# Side-chain preferences of a nanobody against a Streptomycetaceae cupin

The site on this cupin from Streptomycetaceae mixes charged side chains, exposed backbone and small nonpolar patches across its strands and loops. A binder has to cover the nonpolar surface while replacing the hydrogen bonds that the polar groups would otherwise make with water. A series of nanobody variants was ranked against this site, each compared with the baseline, meaning the best design up to that step. All structures and effects on binding came from computed models of the complex, not from measurement.

Target sequence, possibly one domain of the protein: MHVKTATGDELIRKNGCDIRQLYPWDGVVTPPWNSTLCSIRPTESSTPHGHDTDETFIFVSGRGRARVADEERDVVPGDVIYIPHGTDHIVTNVSADEPLTFVSIYWLQPAQ

Starting nanobody: EVQLVESGGRLVRTGGSLRLSCAASGLSSSTYEMSWFRQAPGKEREVVADIEPNRGLIWHADFVKGRFTISRDNAKNTVYLQMNSLKPEDTAVYYCARLTNTASRYRAHWGQGTQVTVSS

In silico complex, binder last:
Amino acid sequence: MHVKTATGDELIRKNGCDIRQLYPWDGVVTPPWNSTLCSIRPTESSTPHGHDTDETFIFVSGRGRARVADEERDVVPGDVIYIPHGTDHIVTNVSADEPLTFVSIYWLQPAQ
Amino acid sequence: EVQLVESGGRLVRTGGSLRLSCAASGLSSSTYEMSWFRQAPGKEREVVADIEPNRGLIWHADFVKGRFTISRDNAKNTVYLQMNSLKPEDTAVYYCARLTNTASRYRAHWGQGTQVTVSS
Repeated sequence: MHVKTATGDELIRKNGCDIRQLYPWDGVVTPPWNSTLCSIRPTESSTPHGHDTDETFIFVSGRGRARVADEERDVVPGDVIYIPHGTDHIVTNVSADEPLTFVSIYWLQPAQ
Repeated sequence: EVQLVESGGRLVRTGGSLRLSCAASGLSSSTYEMSWFRQAPGKEREVVADIEPNRGLIWHADFVKGRFTISRDNAKNTVYLQMNSLKPEDTAVYYCARLTNTASRYRAHWGQGTQVTVSS
């Protein structure tokens, strides 16, 4: 059993988020996708961007609002959103006092 | 021990161009994630651009998109940041970082930084 705890991880400020890499996991496993644990501080938003990767967000804690292209909705823990490659998106933490936390999983299309 | 040495920072005028270099030593391969960060006085260190070795995935922060380009020369073990259309708000110390997600820890390994100053 391989275990990584959050205690030793650094937070990297990227895309308006505090990010920890989950995968690839050097010396353990490199799946065909990448994954990060992302946290948005109270009242903040991710920065708008589109990318060549397909991406899915799995919401873990907090509450927010997601915009994907021209569609927008509230997001809560347990929600899953899919963001097709090349699609702009913004996630906003609507809480004044709690972080919005989600797992990002993203991958490149084969032979694009 | 991995060492990262940034170079190329200097004073330039608004609208100018500059290329930063990050020479890495002590690495056995170029398979690690490499990033450029910047830090202006009184602000948090922020990612400017990032390159993943495994898939060639390149990311640029929105505030530099279209102006800055990260690249890598694997033969020289060197990462570059081409900076075009520079603005005064780009004034910062620029850091190269190697990001590793080993056994029990995700962490950044920083270089010493190189100062970029953009004048009006």

Residues are numbered sequentially along each chain, without an antibody numbering scheme. In the starting model, the binder met the target through its CDR2 and CDR3 loops and several framework residues.

Step 1. The binder was mutated from N to P at position 54, in CDR2, where the asparagine had only grazed target P24 and T30. With this mutation, predicted affinity rose, and the variant became the baseline. The proline rested against target T30, the binder's P53 backbone gained a hydrogen bond to target N34, and binder W59 met target H51, although binder R55 lost hydrogen bonds to target P32 and N34. Proline restricts the backbone and may have steadied a useful loop shape.

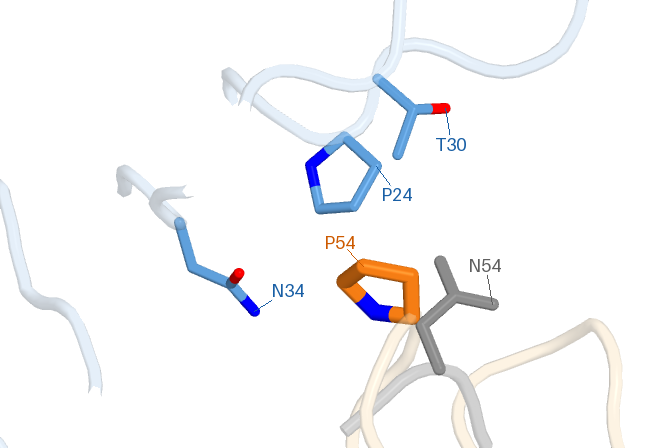
N to P at position 54, with the old side chain gray, the new one orange, and target P24, T30 and N34 blue. The close-ups each come from a single predicted structure, whose polar contacts are dashed; the text follows the consensus of the predictions, so the two can differ.

Step 2. The mutation was N to H at position 101, in CDR3. The asparagine had hydrogen-bonded to target K4 and the backbone of Q21, L22 and P24, while its own backbone bonded to target D26. The variant was predicted to bind far less tightly than the baseline and was dropped. Modelling gave no reliable placement on the target. A plausible inference is that the larger ring fitted poorly among polar groups arranged around a small amide.

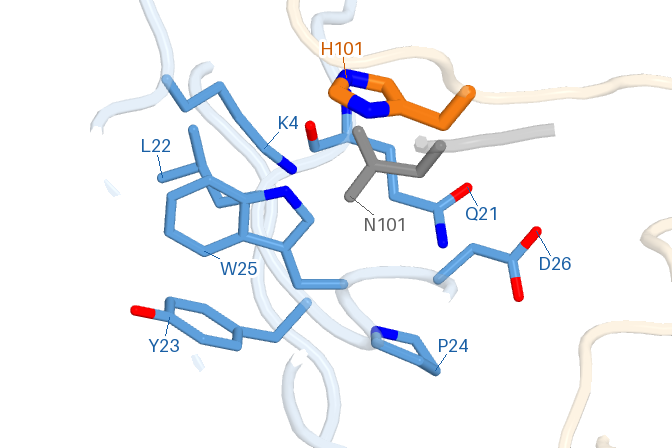
N to H at position 101, with target K4 and Q21 through D26.

Step 3. Binder CDR3 was changed from Y to Q at position 106. The tyrosine had lain against target D9, I12, R20 and Q21, with its backbone bonded to D9 and E10. Predicted binding was on par with the baseline, which kept tyrosine. Glutamine preserved the backbone bonds, lost the I12 contact and hydrogen-bonded to the backbone of target E10, I19 and Q21. New polar contacts may have offset lost packing, though contacts also shifted elsewhere.

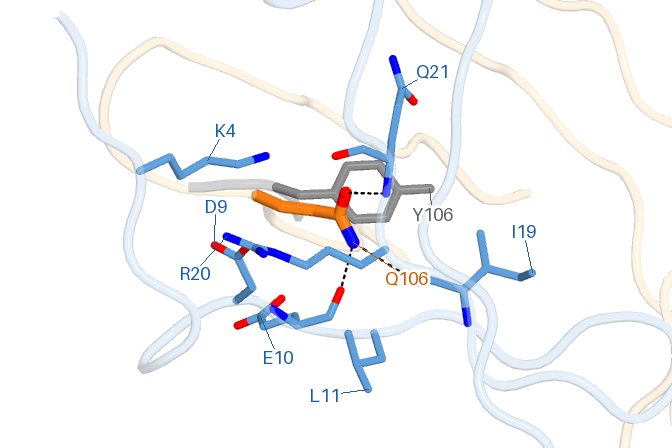
Y to Q at binder position 106, with target D9, E10, I19, R20 and Q21.

Step 4. This step changed N to E at position 101, replacing the amide that bonded to target K4 and the backbone around L22. Its computed binding was judged far worse, and the baseline stood. No dependable bound arrangement emerged. Glutamate might seem a good partner for K4, but it is longer than asparagine and its carboxylate cannot donate hydrogen bonds, which probably left target backbone carbonyls unsatisfied.

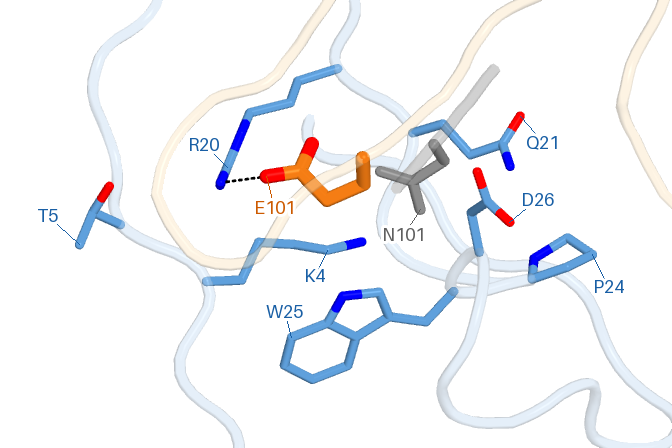
N to E at position 101, with target K4, Q21, P24, W25 and D26.

Step 5. The mutation was R to G at position 105, a CDR3 residue whose side chain had hydrogen-bonded to the backbone of target G8. Here predicted binding improved, and the glycine was carried forward. It only skimmed target K4, G8 and D9, while binder R107 took over the bond to G8. Glycine may have let the loop turn more easily, with a nearby arginine covering the lost interaction.

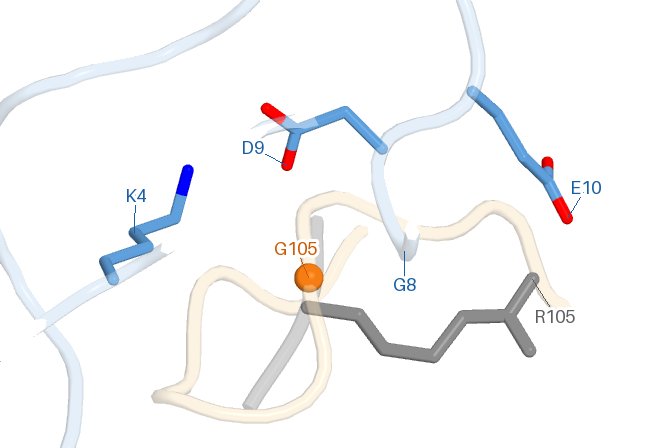
R to G at position 105, with target K4, G8, D9 and E10.

Step 6. In CDR1, E to T at position 33 replaced a glutamate in marginal contact with target Q21. With threonine there, predicted affinity held steady, and the baseline was unchanged. The new residue was just as peripheral to Q21, and binder L99 lost contact with target I12. Neither side chain appeared to contribute much.

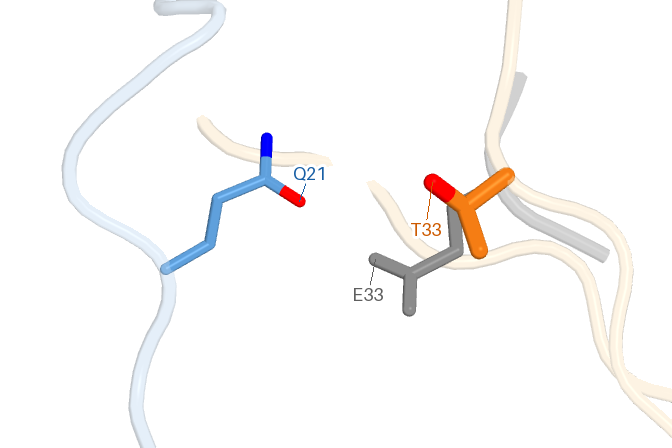
E to T at position 33, with target Q21.

Step 7. The mutation was N to K at position 101, where asparagine lay against target Q21 and bonded to K4, L22, P24 and D26. This variant was expected to bind far less tightly and was not kept. The complex could not be modelled with confidence. Lysine was probably too long for the space, and it would also bring a positive charge near target K4.

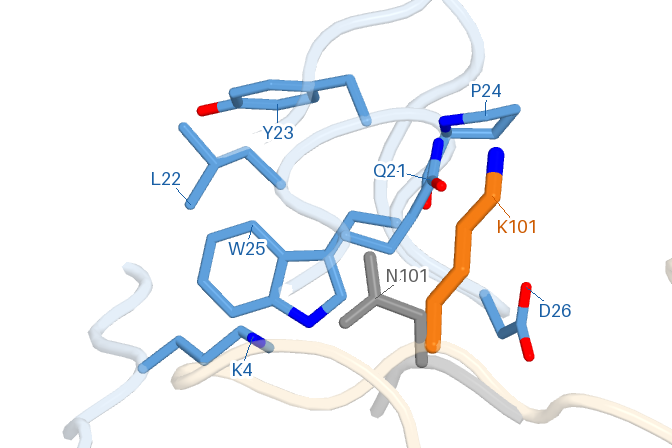
N to K at position 101, laid onto the earlier design's pose, with target K4 and Q21 through D26.

Step 8. This step combined I to L at position 58, S to D at position 104 and Y to W at position 106. Binder I58, in CDR2, had no lasting target contact, S104 brushed target G8, and the tyrosine covered target I12, R20 and Q21. Modelled binding was far weaker than that of the baseline, and the set was discarded. L58 and D104 remained peripheral, while tryptophan kept the tyrosine's contacts and added target I19. These contacts did not explain the loss, and no single mutation could be blamed.

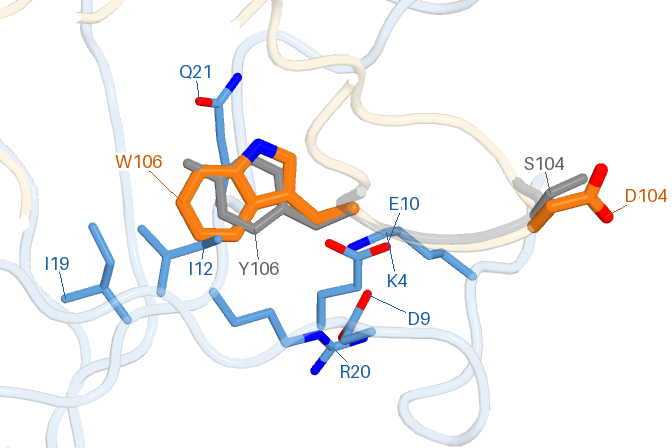
Y to W at position 106 and S to D at position 104, with target D9, E10, I12, I19, R20 and Q21.

Step 9. The mutations were E to D at position 52, A to P at position 103 and A to V at position 108. In CDR2, E52 had formed a salt bridge with target K14 and hydrogen bonds with target N34 and Y106. In CDR3, A103 lightly touched target V3, K4 and W25, and the A108 backbone bonded to target E10. Computed binding was judged equivalent, so none was adopted. D52 lost steady contact and the salt bridge from binder D50 to K14 disappeared, while P103 reached target V28 and V108 kept the backbone bond. Gains and losses may have cancelled.

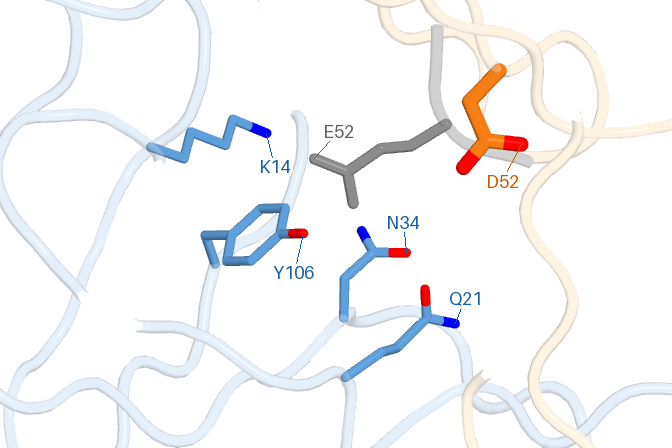
E to D at position 52, with target K14, Q21, N34 and Y106.

Step 10. This variant carried R to L at position 55, T to I at position 100 and S to D at position 104. The CDR2 arginine had leaned on target L108, while the threonine and serine in CDR3 scarcely reached target D26 and G8, respectively. For this combination predicted binding worsened, and the baseline stayed. Each new residue kept its predecessor's contact, leaving the cause unclear. Removing an arginine and adding an aspartate made the binder more negative, which might matter near the target's acidic loops.

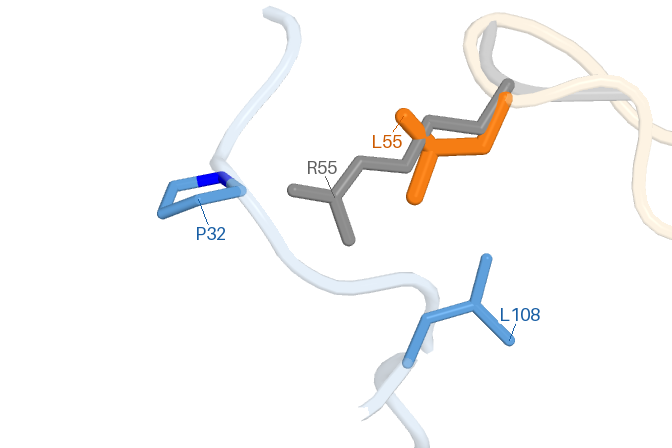
R to L at position 55, with target P32 and L108.

Step 11. The mutation was I to T at position 58, a CDR2 residue without persistent target contact. With threonine in place, predicted affinity fell, and isoleucine was retained. Threonine did not engage the target either. Binder W59 gained a hydrogen bond to target N15, and binder R107 shifted its packing from target E10 to G8. The effect was presumably indirect, perhaps through poorer support for the neighbouring binder residues L57 and W59.

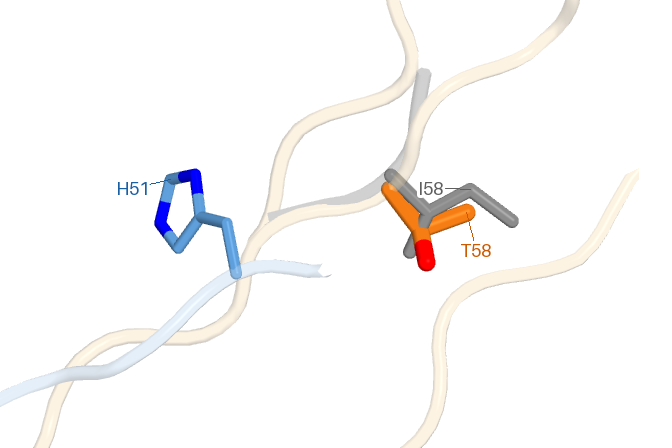
I to T at position 58, with target H51.

Step 12. This step joined D to G at position 50, S to T at position 104 and Y to R at position 106. Binder D50, in CDR2, had paired with target K14, S104 had grazed target G8, and the tyrosine had rested on target I12, R20 and Q21. The variant was predicted to bind far less tightly and was set aside. G50 offered no salt bridge, and T104 only brushed target T5 and T7. R106 lost the packing against I12 and R20 and the backbone pairing with target E10. The losses at positions 50 and 106 were each plausible causes, but this step did not separate them.

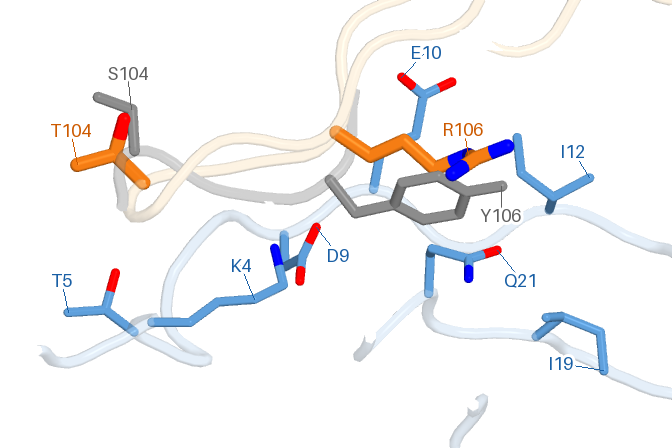
Y to R at position 106 and S to T at position 104, with target K4, T5, D9, E10, I12 and Q21.

Step 13. The mutation was S to A at position 104, removing a CDR3 hydroxyl from a residue that hardly met target G8. Expected binding was level with the baseline, which kept serine. Alanine made the same faint contact, suggesting that the hydroxyl added little.

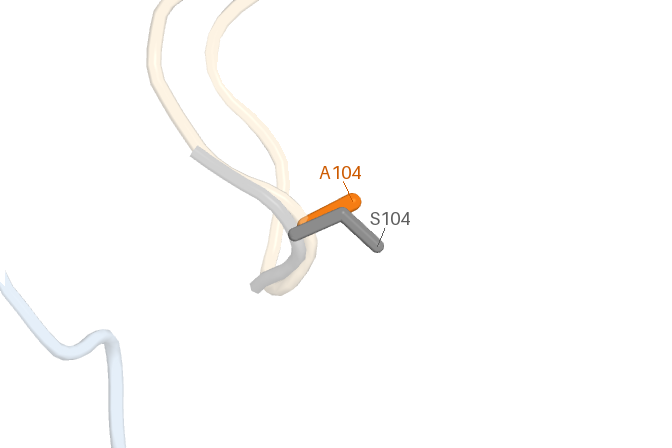
S to A at position 104, with no target residue near enough to be drawn.

Step 14. The binder was changed from Y to K at position 106, removing the ring that lay across target I12, R20 and Q21. Its predicted binding was judged far worse, and tyrosine stayed. Lysine still touched I12 and hydrogen-bonded to Q21, but the backbone bonds to target D9 and E10 were lost, as was the pairing of binder V47 with target R13. Since neutral glutamine had been tolerated, a positive charge near target R20 may have displaced the loop, which would also fit the arginine variant.

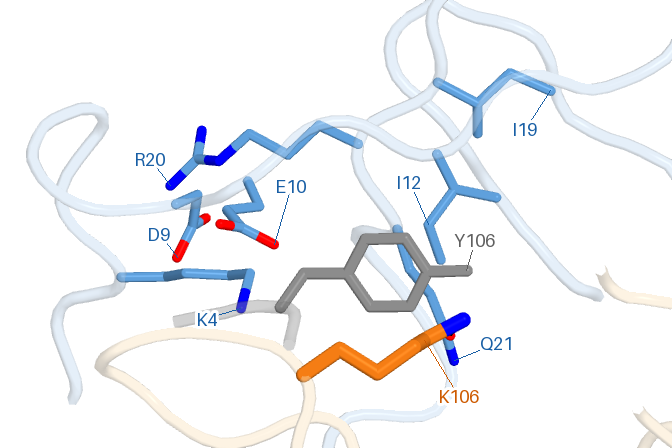
Y to K at binder position 106, with target D9, E10, I12, R20 and Q21.

Step 15. A to P at position 103 was tested alone, replacing the alanine at the fringe of target V3, K4 and W25. In this case modelled binding stayed where it was, and so did the baseline. Proline settled against target W25 and V28, but this extra packing apparently brought little net benefit.

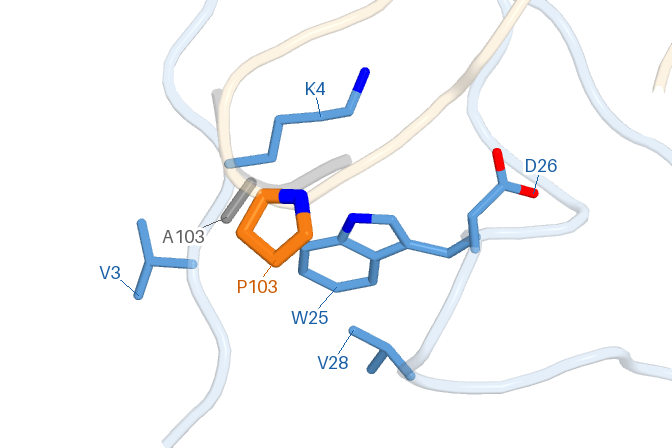
A to P at position 103, with target V3, K4, W25, D26 and V28.

Step 16. E to D at position 52 was also tested alone, shortening the side chain that reached target K14, N34 and Y106. With aspartate, predicted affinity fell, and glutamate was kept. Only the hydrogen bond to target Y106 survived, suggesting that the carboxylate needed glutamate's extra methylene to reach its other partners. The accompanying mutations in step 9 may have compensated for this loss, though how remained unresolved.

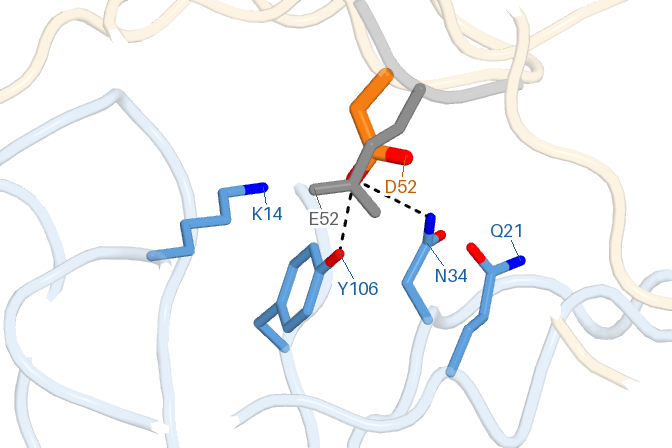
E to D at position 52, with target K14, Q21, N34 and Y106.

Step 17. The mutations were E to T at position 33, P to Y at position 53 and L to I at position 57. Binder E33 had grazed target Q21. In CDR2, the P53 backbone had bonded to target N34, and L57 had sat against target T53, Y106 and L108. The variant was predicted to bind more tightly and became the baseline, with all three mutations. T33 stayed marginal, Y53 had no stable target contact, and I57 kept the leucine's partners. In CDR1, binder S29 and T31 gained hydrogen bonds to target D26 and T31 met target P24, while binder N101 gave up a backbone bond to D26. Closer engagement of CDR1 may explain the gain, which could not be assigned to any one mutation.

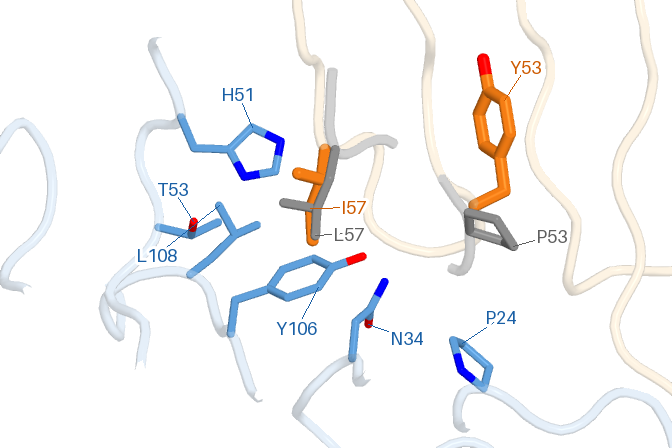
L to I at position 57 and P to Y at position 53, with target P24, N34, H51, T53, Y106 and L108.

Step 18. N to H at position 101 was tried on the new baseline, where asparagine still bonded to target K4, L22, P24 and D26. Predicted binding was far weaker, and asparagine remained. This time the histidine could be placed. It kept bonds to K4 and D26 and bonded to the backbone of target Q21, but lost the bonds to the L22 and P24 backbone. Binder T31, D62 and R107 also lost packing contacts, suggesting that making room for the ring disturbed the wider interface.

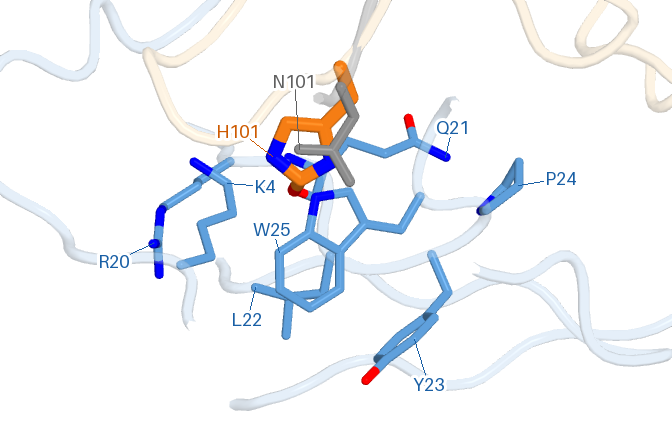
N to H at position 101, with target K4 and R20 through W25.

Step 19. The mutation was A to K at position 103, where alanine made glancing contact with target K4 and W25. Computed binding was judged equivalent, and the mutation was not adopted. Lysine lay against target V28, as proline had, so this position probably had room for quite different side chains.

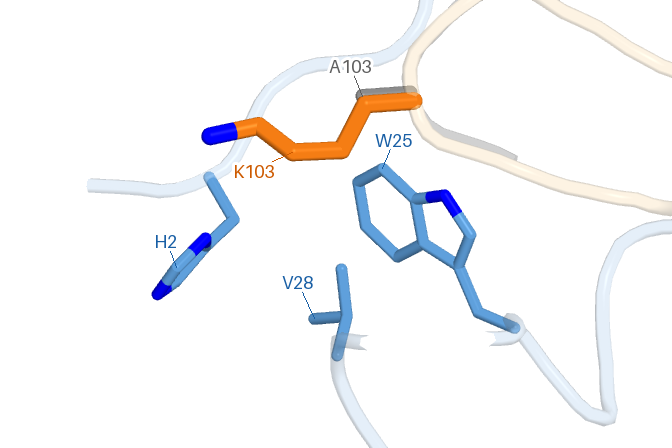
A to K at position 103, with target H2, W25 and V28.

The best design overall was the step 17 variant, whose predicted binding was far better than that of the start and whose interface was modelled with confidence. It differed from the start by carrying T33, Y53, P54, I57 and G105.

Final nanobody: EVQLVESGGRLVRTGGSLRLSCAASGLSSSTYTMSWFRQAPGKEREVVADIEYPRGIIWHADFVKGRFTISRDNAKNTVYLQMNSLKPEDTAVYYCARLTNTASGYRAHWGQGTQVTVSS

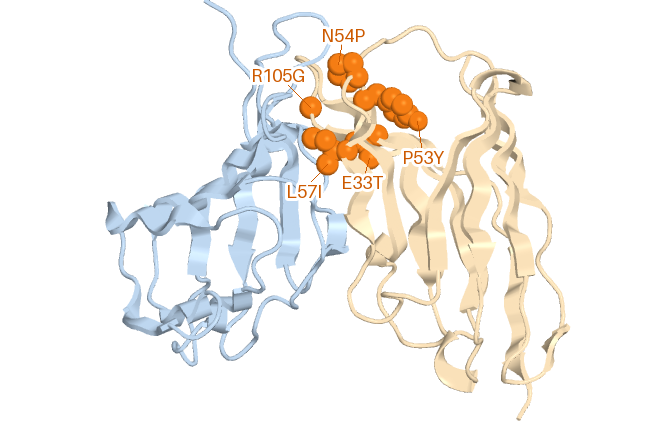
The whole final complex, with the target pale blue, the binder pale orange, and side chains that differ from the start as orange spheres.

The predictions favored a binder whose CDR3 satisfied the target's exposed backbone. Binder position 101 called for the small, neutral amide of asparagine, bonding to target K4 and the backbone of L22 and P24. Binder position 106 suited tyrosine or glutamine, neutral residues that lay against target R20 and kept the backbone bonds to target D9 and E10. Glycine was preferred to arginine at position 105, whereas position 103 accepted alanine, proline or lysine, and position 104 accepted serine or alanine.

In CDR2, the models favored the reach of glutamate at position 52, which joined binder D50 around target K14, and proline at position 54 against target T30. A branched nonpolar residue at position 57 covered target T53, Y106 and L108. The best model also used binder S29 and T31 at target D26, and binder F37, E44, V47 and W59 at target I12, R41, R13 and K14, respectively, though none of these was varied.

The predictions argued most strongly against histidine, glutamate or lysine at binder position 101 and lysine at position 106. They also disfavored aspartate at position 52 as a lone change, and threonine at position 58 despite its lack of direct contact. Tryptophan or arginine at 106, glycine at 50 and aspartate at 104 appeared only in combinations that ranked lower, so they warranted caution although their individual effects were unknown.